The target was a bacterial DUF433 domain-containing protein.

Target sequence: MPRYAVAVSRITFDPNQLGGRPCIRGMRIRVKDVLELLAAGESEDSILEDYPYLEREDIRACLAFAAAESDHPILRTAS

Starting antibody Fv: VH: QVQLVQSGAEVKKPGSSVKVSCKASGGSFSDSYYHWVRQAPGQGLEWMGGIFPYSGKTDYNQRFKGRVTITADESTSTAYMELSSLRSEDTAVYYCAREDYDGESGELNIYWGQGTLVTVSS VL: DIVMTQTPLSLSVTPGQPASISCRSSQSLVRRRGRQNLHWYLQKPGQSPQLLIYFGSNRASGVPDRFSGSGSGTDFTLKISRVEAEDVGVYYCMQSRNRPHTFGQGTKLEIK

Co-folded model of the target and the binder:
């Protein structure tokens, strides 16, 4: 459990940085940026090789954050 | 405003060690990657390795066969490179370089120290 | 290790004329989504290297638009549309696809 809790705590929200979008450890790297690399088929190892200022727990934190956010009801309003 | 200031030139005997420092100012020290690159007189650039100070993870060029040790001290915002068992072929200018990346713009920034001349002579 | 081969190794150019430097890698430098892990540096006489082009074709901050990078996979080109006196120095390509990172041998640019 400590590893999961530490991974989630790596996600930061600063209204003065990228409009408060979820970022990794206060860097100008968004959770979205990492998730898009994974969705394109990049492995964790290749991401870490290309982005040496990230670590595996950062990638895991992005996934944990996304998993939590995807558990929300999706409400569509008639327009 | 990112600056890297390296320690001064050194003269060393063969078989000894040298430790070069690279003090960073500006930005977040721990969230950047620090490279070490050397250049022998009249020669090209050679990547030696690097460190990610947040985790302490290091990467080494195997050409140095374990003679290189790269460390970082977060409290002083300083990266270090130590080269042991010095040979005359290790005479070179040693550079540190800081790599920063902006995910929104896709911009890569590389900041270089001024270089440290290490001379190995008997 | 990925071997980086530059041609020519020396280039003498009349001011105002174009220059072109080639860099070839022993392996593809592309990741998924087409990102080219190839960069160009200039080392002016007596100075530290400075980044000119990153990820194949992006100009670094403060780099004049007469510099451009192109190519993909294993073949890359740096072009200077009109060489100026301040452009003298040694140009290096460098790959960050694999560790160890490796540089080309350098191309010395001189003014005729």
């Amino acid at each position: 459990m400590p590893r999961y809790a530490v991974a989630v705590s790596r996600i930061t929200f600063d209204p003065n940085q990228l409009g408060g979008r979820p970022c990794i450890r206060g860097m100008r790297i968004r959770v979205k940026d990492v998730l898009e690399l994974l969705a394109a088929g990049e492995s964790e190892d290749s991401i870490l090789e290309d982005y040496p200022y990230l670590e595996r727990e950062d990638i895991r934190a992005c996934l944990a954050f996304a998993a939590a956010e995807s558990d929300h009801p999706i409400l569509r309003t008639a327009s | 405003q990112v600056q890297l200031v390296q320690s001064g030139a050194e003269v060393k005997k063969p078989g000894s060690s040298v430790k070069v420092s690279c003090k960073a100012s500006g930005g977040s020290f721990s969230d950047s990657y620090y490279h070490w690159v050397r250049q022998a007189p009249g020669q090209g650039l050679e990547w030696m390795g690097g460190i990610f100070p947040y985790s302490g993870k290091t990467d080494y060029n195997q050409r140095f066969k374990g003679r290189v040790t790269i460390t970082a001290d977060e409290s002083t915002s300083t990266a270090y490179m130590e080269l042991s068992s010095l040979r005359s072929e290790d005479t070179a200018v040693y550079y540190c370089a800081r790599e920063d990346y902006d995910g929104e713009s896709g911009e890569l920034n590389i900041y270089w120290g001024q270089g440290t001349l290490v001379t190995v002579s008997s | 290790d990925i071997v980086m081969t530059q041609t020519p190794l020396s280039l003498s150019v009349t001011p105002g004329q174009p220059a072109s430097i080639s860099c070839r890698s022993s392996q593809s430098l592309v990741r998924r989504r087409g990102r080219q892990n190839l960069h160009w540096y200039l080392q002016k006489p007596g100075q530290s290297p400075q980044l000119l082009i990153y990820f194949g074709s992006n100009r670094a901050s403060g780099v004049p638009d007469r510099f451009s990078g192109s190519g993909s996979g294993t073949d890359f080109t740096l072009k200077i549309s009109r060489v100026e006196a301040e452009d003298v120095g040694v140009y290096y390509c460098m790959q960050s696809r694999n560790r160890p990172h490796t540089f080309g041998q350098g191309t010395k640019l001189e003014i005729k």

All structures and binding effects described here were computed, not measured.

## Candidate 1: light R32P

Light Arg32 (numbered sequentially along each chain) lay against target Gly41 and Glu42, hydrogen-bonding to the Gly41 backbone. R32P was flagged for a predicted affinity loss. The variant could not be placed reliably, and losing that hydrogen bond may have been the cost.

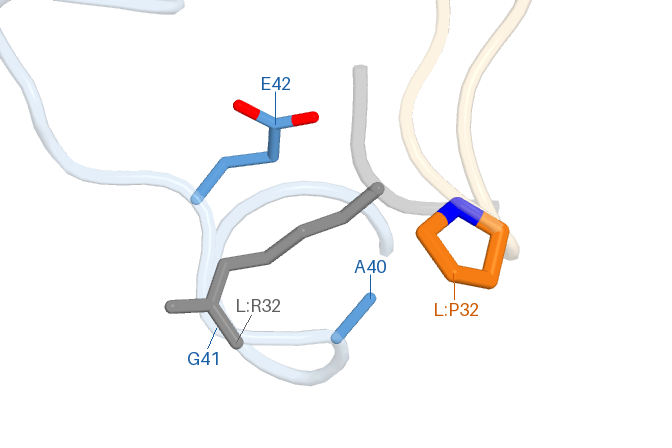
Light R32P near target Ala40, Gly41 and Glu42, with the old side chain gray, the new one orange and target residues blue. These views use one predicted model apiece and draw its polar contacts as dashes; some don't hold up in repeat predictions, and the text doesn't count them.

## Candidate 2: light R32S

Serine replaced the same CDR-L1 arginine beside target Gly41 and Glu42. Carrying R32S, the binder was predicted to bind less well than the current lead, still the starting design. Its pose was uncertain; serine was probably too short to reproduce arginine's contacts.

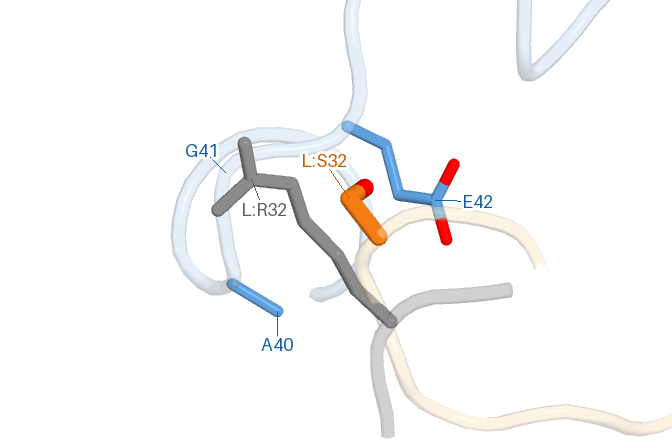
Light R32S with target Ala40, Gly41 and Glu42.

## Candidate 3: light R33F

Neighboring light Arg33 had no consistent target contact. R33F weakened predicted binding. No dependable pose emerged, and the contacts did not explain the loss.

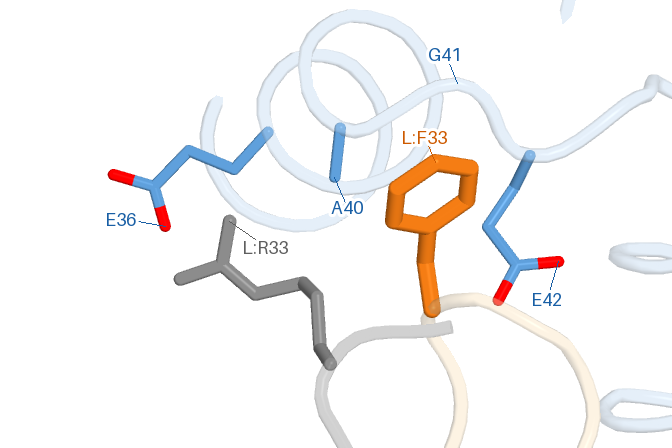
Light R33F, overlaid on the earlier pose, near target Glu36, Ala40, Gly41 and Glu42.

## Candidate 4: heavy D102W

Heavy Asp102, in CDR-H3, rested against target Arg28 and formed a salt bridge with it. With D102W, the binder was expected to bind less tightly. The complex was poorly defined, plausibly because a bulky neutral ring had replaced the arginine's charge partner.

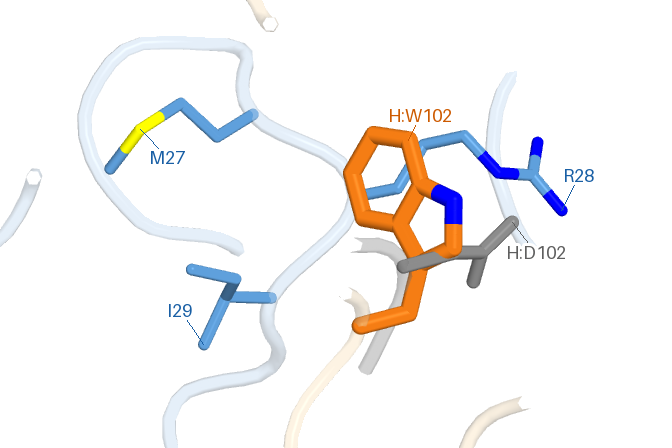
Heavy D102W with target Met27, Arg28 and Ile29.

## Candidate 5: heavy Y101W

Heavy Tyr101 contacted target Tyr51 and Tyr53. In a word, the prediction for Y101W was better, and it became the current lead. Tryptophan kept both contacts and also reached target Ile29, Asp33 and Leu37, suggesting that its larger ring filled this mostly hydrophobic patch more completely. Elsewhere, heavy Glu104 met target Arg30 and light Arg35 gained a salt bridge to target Glu42, while heavy Phe52 left target Leu54.

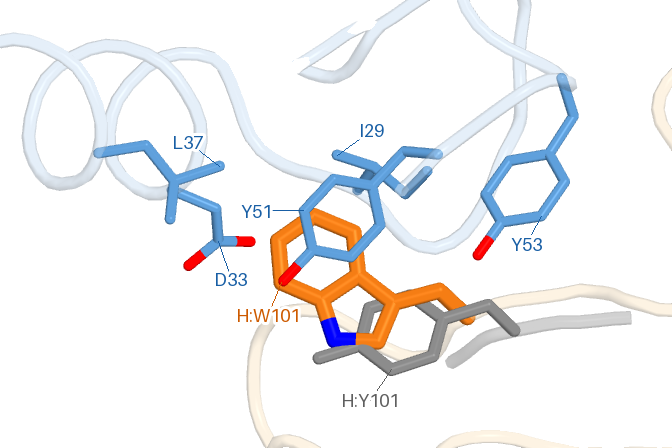
Heavy Y101W with target Ile29, Asp33, Leu37, Tyr51 and Tyr53.

## Candidate 6: heavy D31S

Heavy Asp31, in CDR-H1, formed a salt bridge with target Arg25 and touched Met27. D31S was flagged for a large predicted affinity loss. No reliable pose was found, but serine may have lacked the reach to engage either residue.

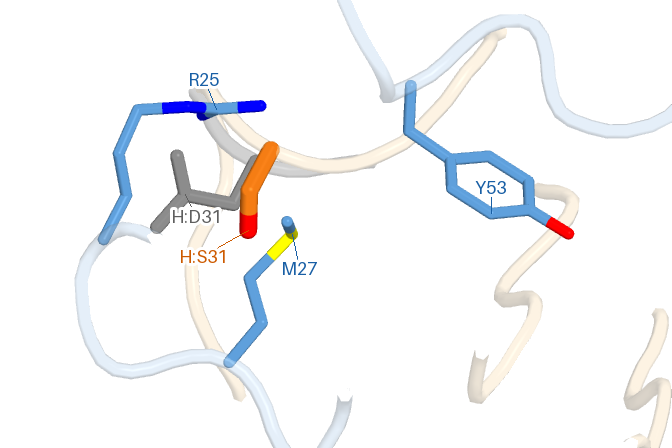
Heavy D31S, overlaid on the earlier pose, near target Arg25, Met27 and Tyr53.

## Candidate 7: light R32P

With heavy Trp101 in place, light Arg32 contacted only target Glu42. Carrying R32P, the binder was severely impaired in modelled binding relative to the current lead. Its placement was unresolved. The arginine's remaining contact may still have mattered, or rigid proline may have suited this loop arrangement poorly.

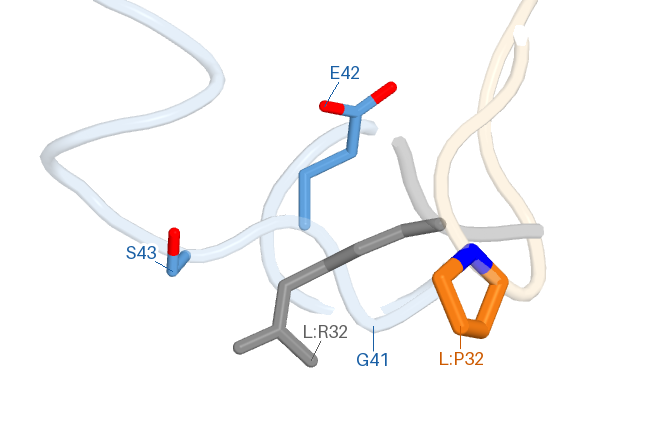
Light R32P, overlaid on the earlier pose, near target Gly41, Glu42 and Ser43.

## Candidate 8: heavy E104Q

Heavy Glu104 made salt bridges with target Arg21 and Arg28 and lay against Leu18 and Arg30. E104Q greatly weakened predicted binding. The new contacts were uncertain, but glutamine is nearly the same shape as glutamate, which pointed to the lost negative charge amid these arginines.

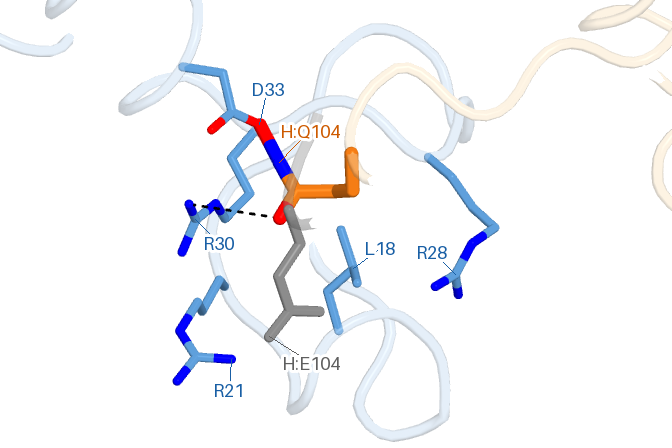
Heavy E104Q with target Leu18, Arg21, Arg28, Arg30 and Asp33.

## Candidate 9: heavy G103D

Heavy Gly103 shared a backbone-to-backbone hydrogen bond with target Arg28. With G103D, the binder was expected to bind far less tightly. It had no well-defined pose. Although an acid might seem suited to the nearby arginines, this close backbone approach probably left little room for a side chain.

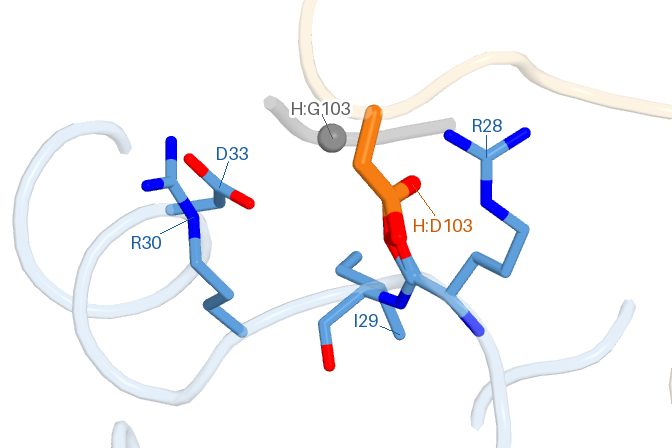
Heavy G103D with target Arg28, Ile29, Arg30 and Asp33.

## Candidate 10: heavy G103K

This substitution put a positive charge at the same glycine, the backbone partner of target Arg28. Summed up briefly, the prediction for G103K was far worse. Again no pose could be trusted. Losses with both charges suggested a need for glycine's small size or backbone flexibility.

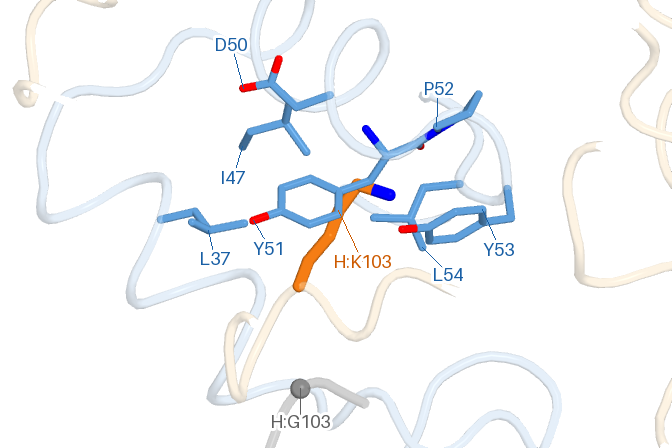
Heavy G103K, overlaid on the earlier pose, with target Leu37, Ile47 and Asp50 through Leu54.

## Candidate 11: heavy F52V

Heavy Phe52, in CDR-H2, touched target Tyr53 and Glu55. F52V was flagged for a predicted affinity gain and joined Y101W in the current lead. Valine sat against target Pro52 and Tyr53, and its smaller size may have let neighboring loops settle closer. Heavy Tyr33 also reached target Tyr53, and light Arg99 hydrogen-bonded to the target Glu49 backbone. Packing was lost between heavy Trp101 and target Leu37, and between light Arg31 and target Glu49.

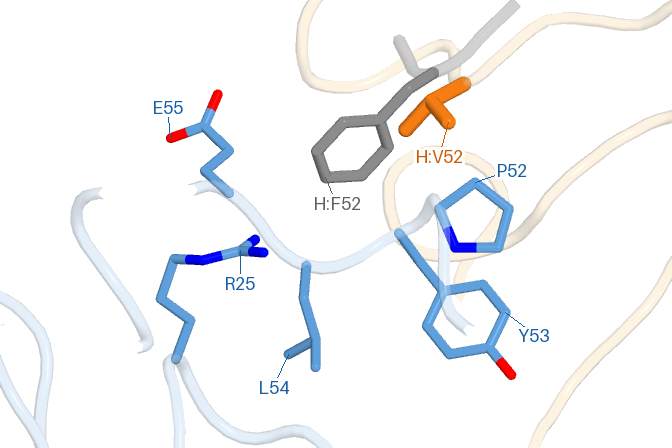
Heavy F52V with target Arg25, Pro52, Tyr53, Leu54 and Glu55.

## Candidate 12: light R99Y

Light Arg99, in CDR-L3, donated a hydrogen bond to the target Glu49 backbone. Carrying R99Y, the binder fell below the current lead in predicted binding. Tyrosine found no lasting partner. The two packing contacts lost with F52V returned, but apparently could not offset the missing bond.

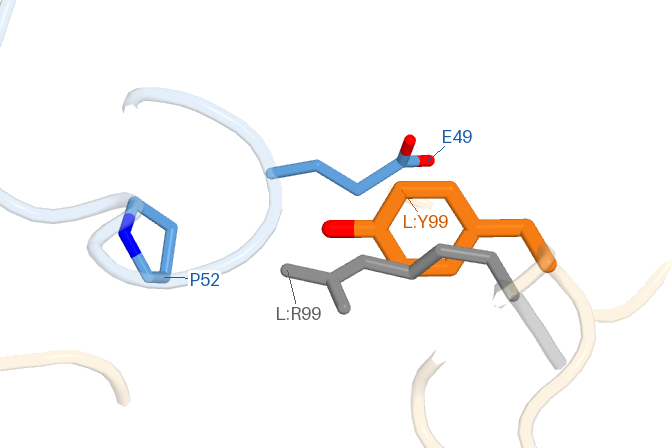
Light R99Y with target Glu49 and Pro52.

## Candidate 13: heavy Y54F

Heavy Tyr54, in CDR-H2, lay against target Arg25 and Glu55. Y54F weakened computed binding. Phenylalanine kept both contacts, and heavy Ser55 added one with target Glu55, so contacts alone did not explain the result. The hydroxyl may have suited these charged surroundings.

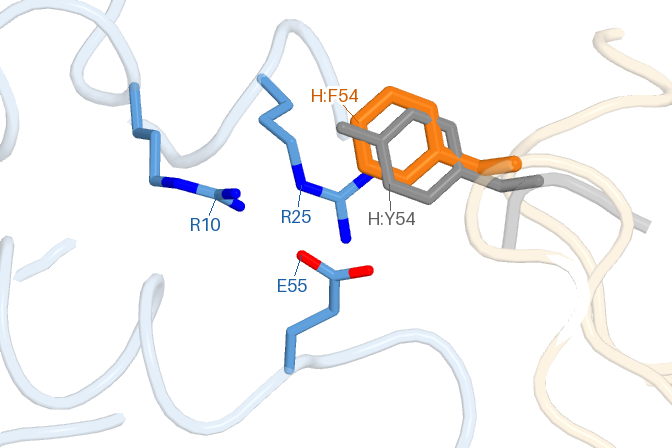
Heavy Y54F with target Arg10, Arg25 and Glu55.

## Candidate 14: heavy D31N

Heavy Asp31 still paired with target Arg25 and touched Met27. With D31N, the binder was expected to bind more tightly, and the substitution was carried forward. Asparagine kept the Met27 contact and hydrogen-bonded to both the side chain and backbone of Arg25. Together with D31S, this suggested that reach and hydrogen bonding mattered more here than charge.

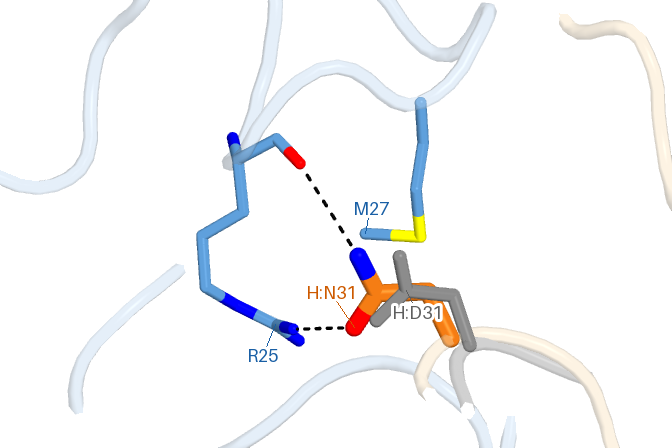
Heavy D31N with target Arg25 and Met27.

## Candidate 15: light R99N

Light Arg99 had retained its bond to the target Glu49 backbone. In a word, the prediction for R99N was worse. Like tyrosine, asparagine made no persistent contact, so the position seemed to need arginine's long, flexible hydrogen-bond donor.

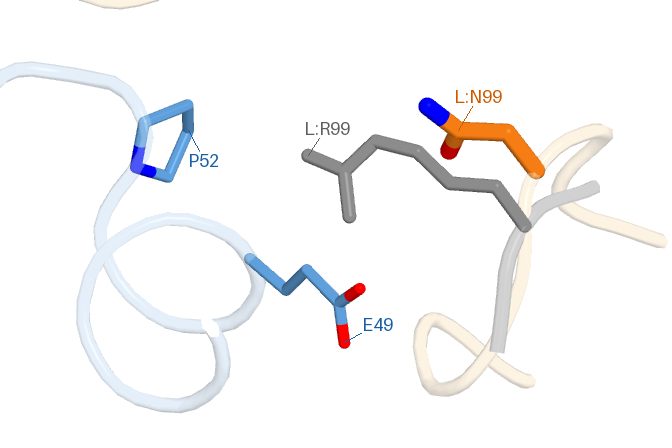
Light R99N with target Glu49 and Pro52.

## Candidate 16: heavy Y54Q

Glutamine replaced the heavy Tyr54 ring that rested on target Arg25 and Glu55. Y54Q was flagged for a large predicted affinity loss. Glutamine hydrogen-bonded to Arg25 but lost the packing, while heavy Glu104 regained a salt bridge to target Arg21. Considered alongside Y54F, this implied that both ring and hydroxyl contributed.

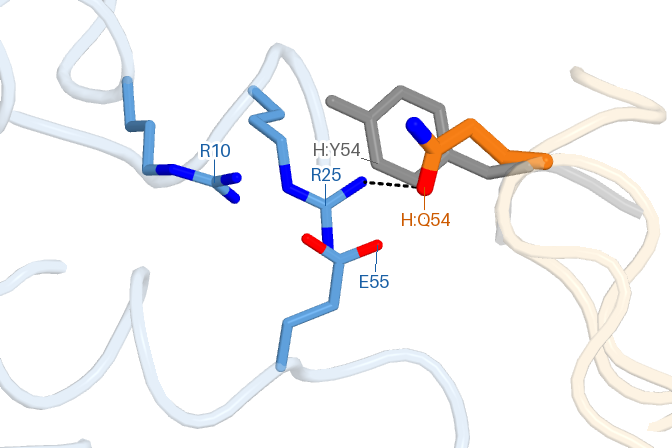
Heavy Y54Q with target Arg10, Arg25 and Glu55.

## Candidate 17: light R32P

In the current lead, carrying heavy D31N+F52V+Y101W, light Arg32 only grazed target Gly41 and Glu42. Carrying R32P as well, the binder improved in predicted binding, and the substitution was kept. Proline settled against both residues. Heavy Trp101 and Glu104 gained contacts with target Asp33. Light Arg35 traded a hydrogen bond to target Tyr51 for a salt bridge to Glu42, and light Arg31 lost its packing against target Asp50.

The same substitution had lowered predicted binding in two earlier backgrounds. Plausibly, proline's compact ring paid off only once the arginine had little contact left to lose.

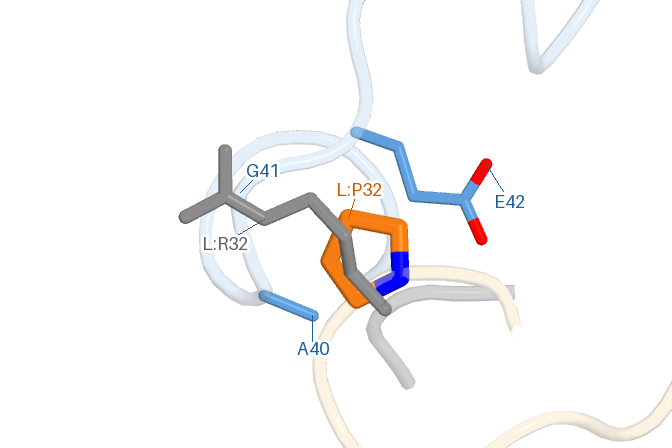
Light R32P with target Ala40, Gly41 and Glu42.

## Final design

The best design combined heavy D31N+F52V+Y101W with light R32P. It was predicted to bind far better than the start, with a confidently modelled interface.

Final sequence: VH: QVQLVQSGAEVKKPGSSVKVSCKASGGSFSNSYYHWVRQAPGQGLEWMGGIVPYSGKTDYNQRFKGRVTITADESTSTAYMELSSLRSEDTAVYYCAREDWDGESGELNIYWGQGTLVTVSS VL: DIVMTQTPLSLSVTPGQPASISCRSSQSLVRPRGRQNLHWYLQKPGQSPQLLIYFGSNRASGVPDRFSGSGSGTDFTLKISRVEAEDVGVYYCMQSRNRPHTFGQGTKLEIK

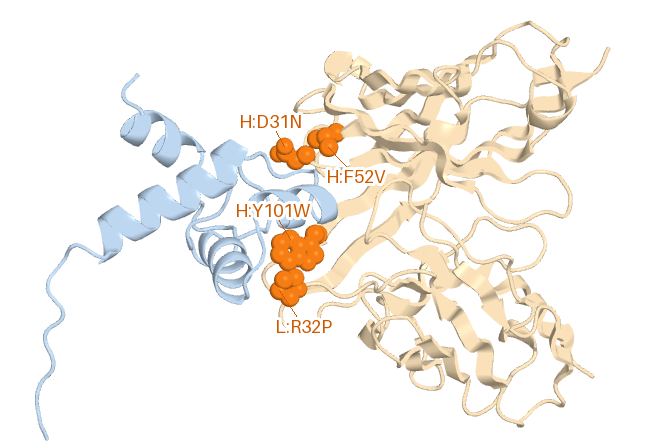
The final complex, with the target pale blue, the binder pale orange and side chains that differ from the start as orange spheres.

## What this target wants

The predictions favored a large aromatic at heavy 101, with tryptophan covering target Ile29, Leu37, Tyr51 and Tyr53. Beside it, they favored glycine at heavy 103 and acids at heavy 102 and 104, facing the arginine-rich patch around target Arg28, although Glu104's salt bridges were absent from the final model. Target Arg25 was best served by asparagine at heavy 31 and tyrosine at heavy 54, and target Pro52 and Tyr53 by compact valine at heavy 52.

Light Arg31 and Arg35 complemented the acidic patch of target Glu42, Glu49 and Asp50, while light Arg99 reached the Glu49 backbone. Proline at light 32 was favored only in the background containing all three heavy substitutions.

The predictions argued against neutralizing heavy Asp102 or Glu104, adding a side chain at heavy 103, shortening heavy 31, removing the ring or hydroxyl of heavy Tyr54, and replacing light Arg33 or Arg99.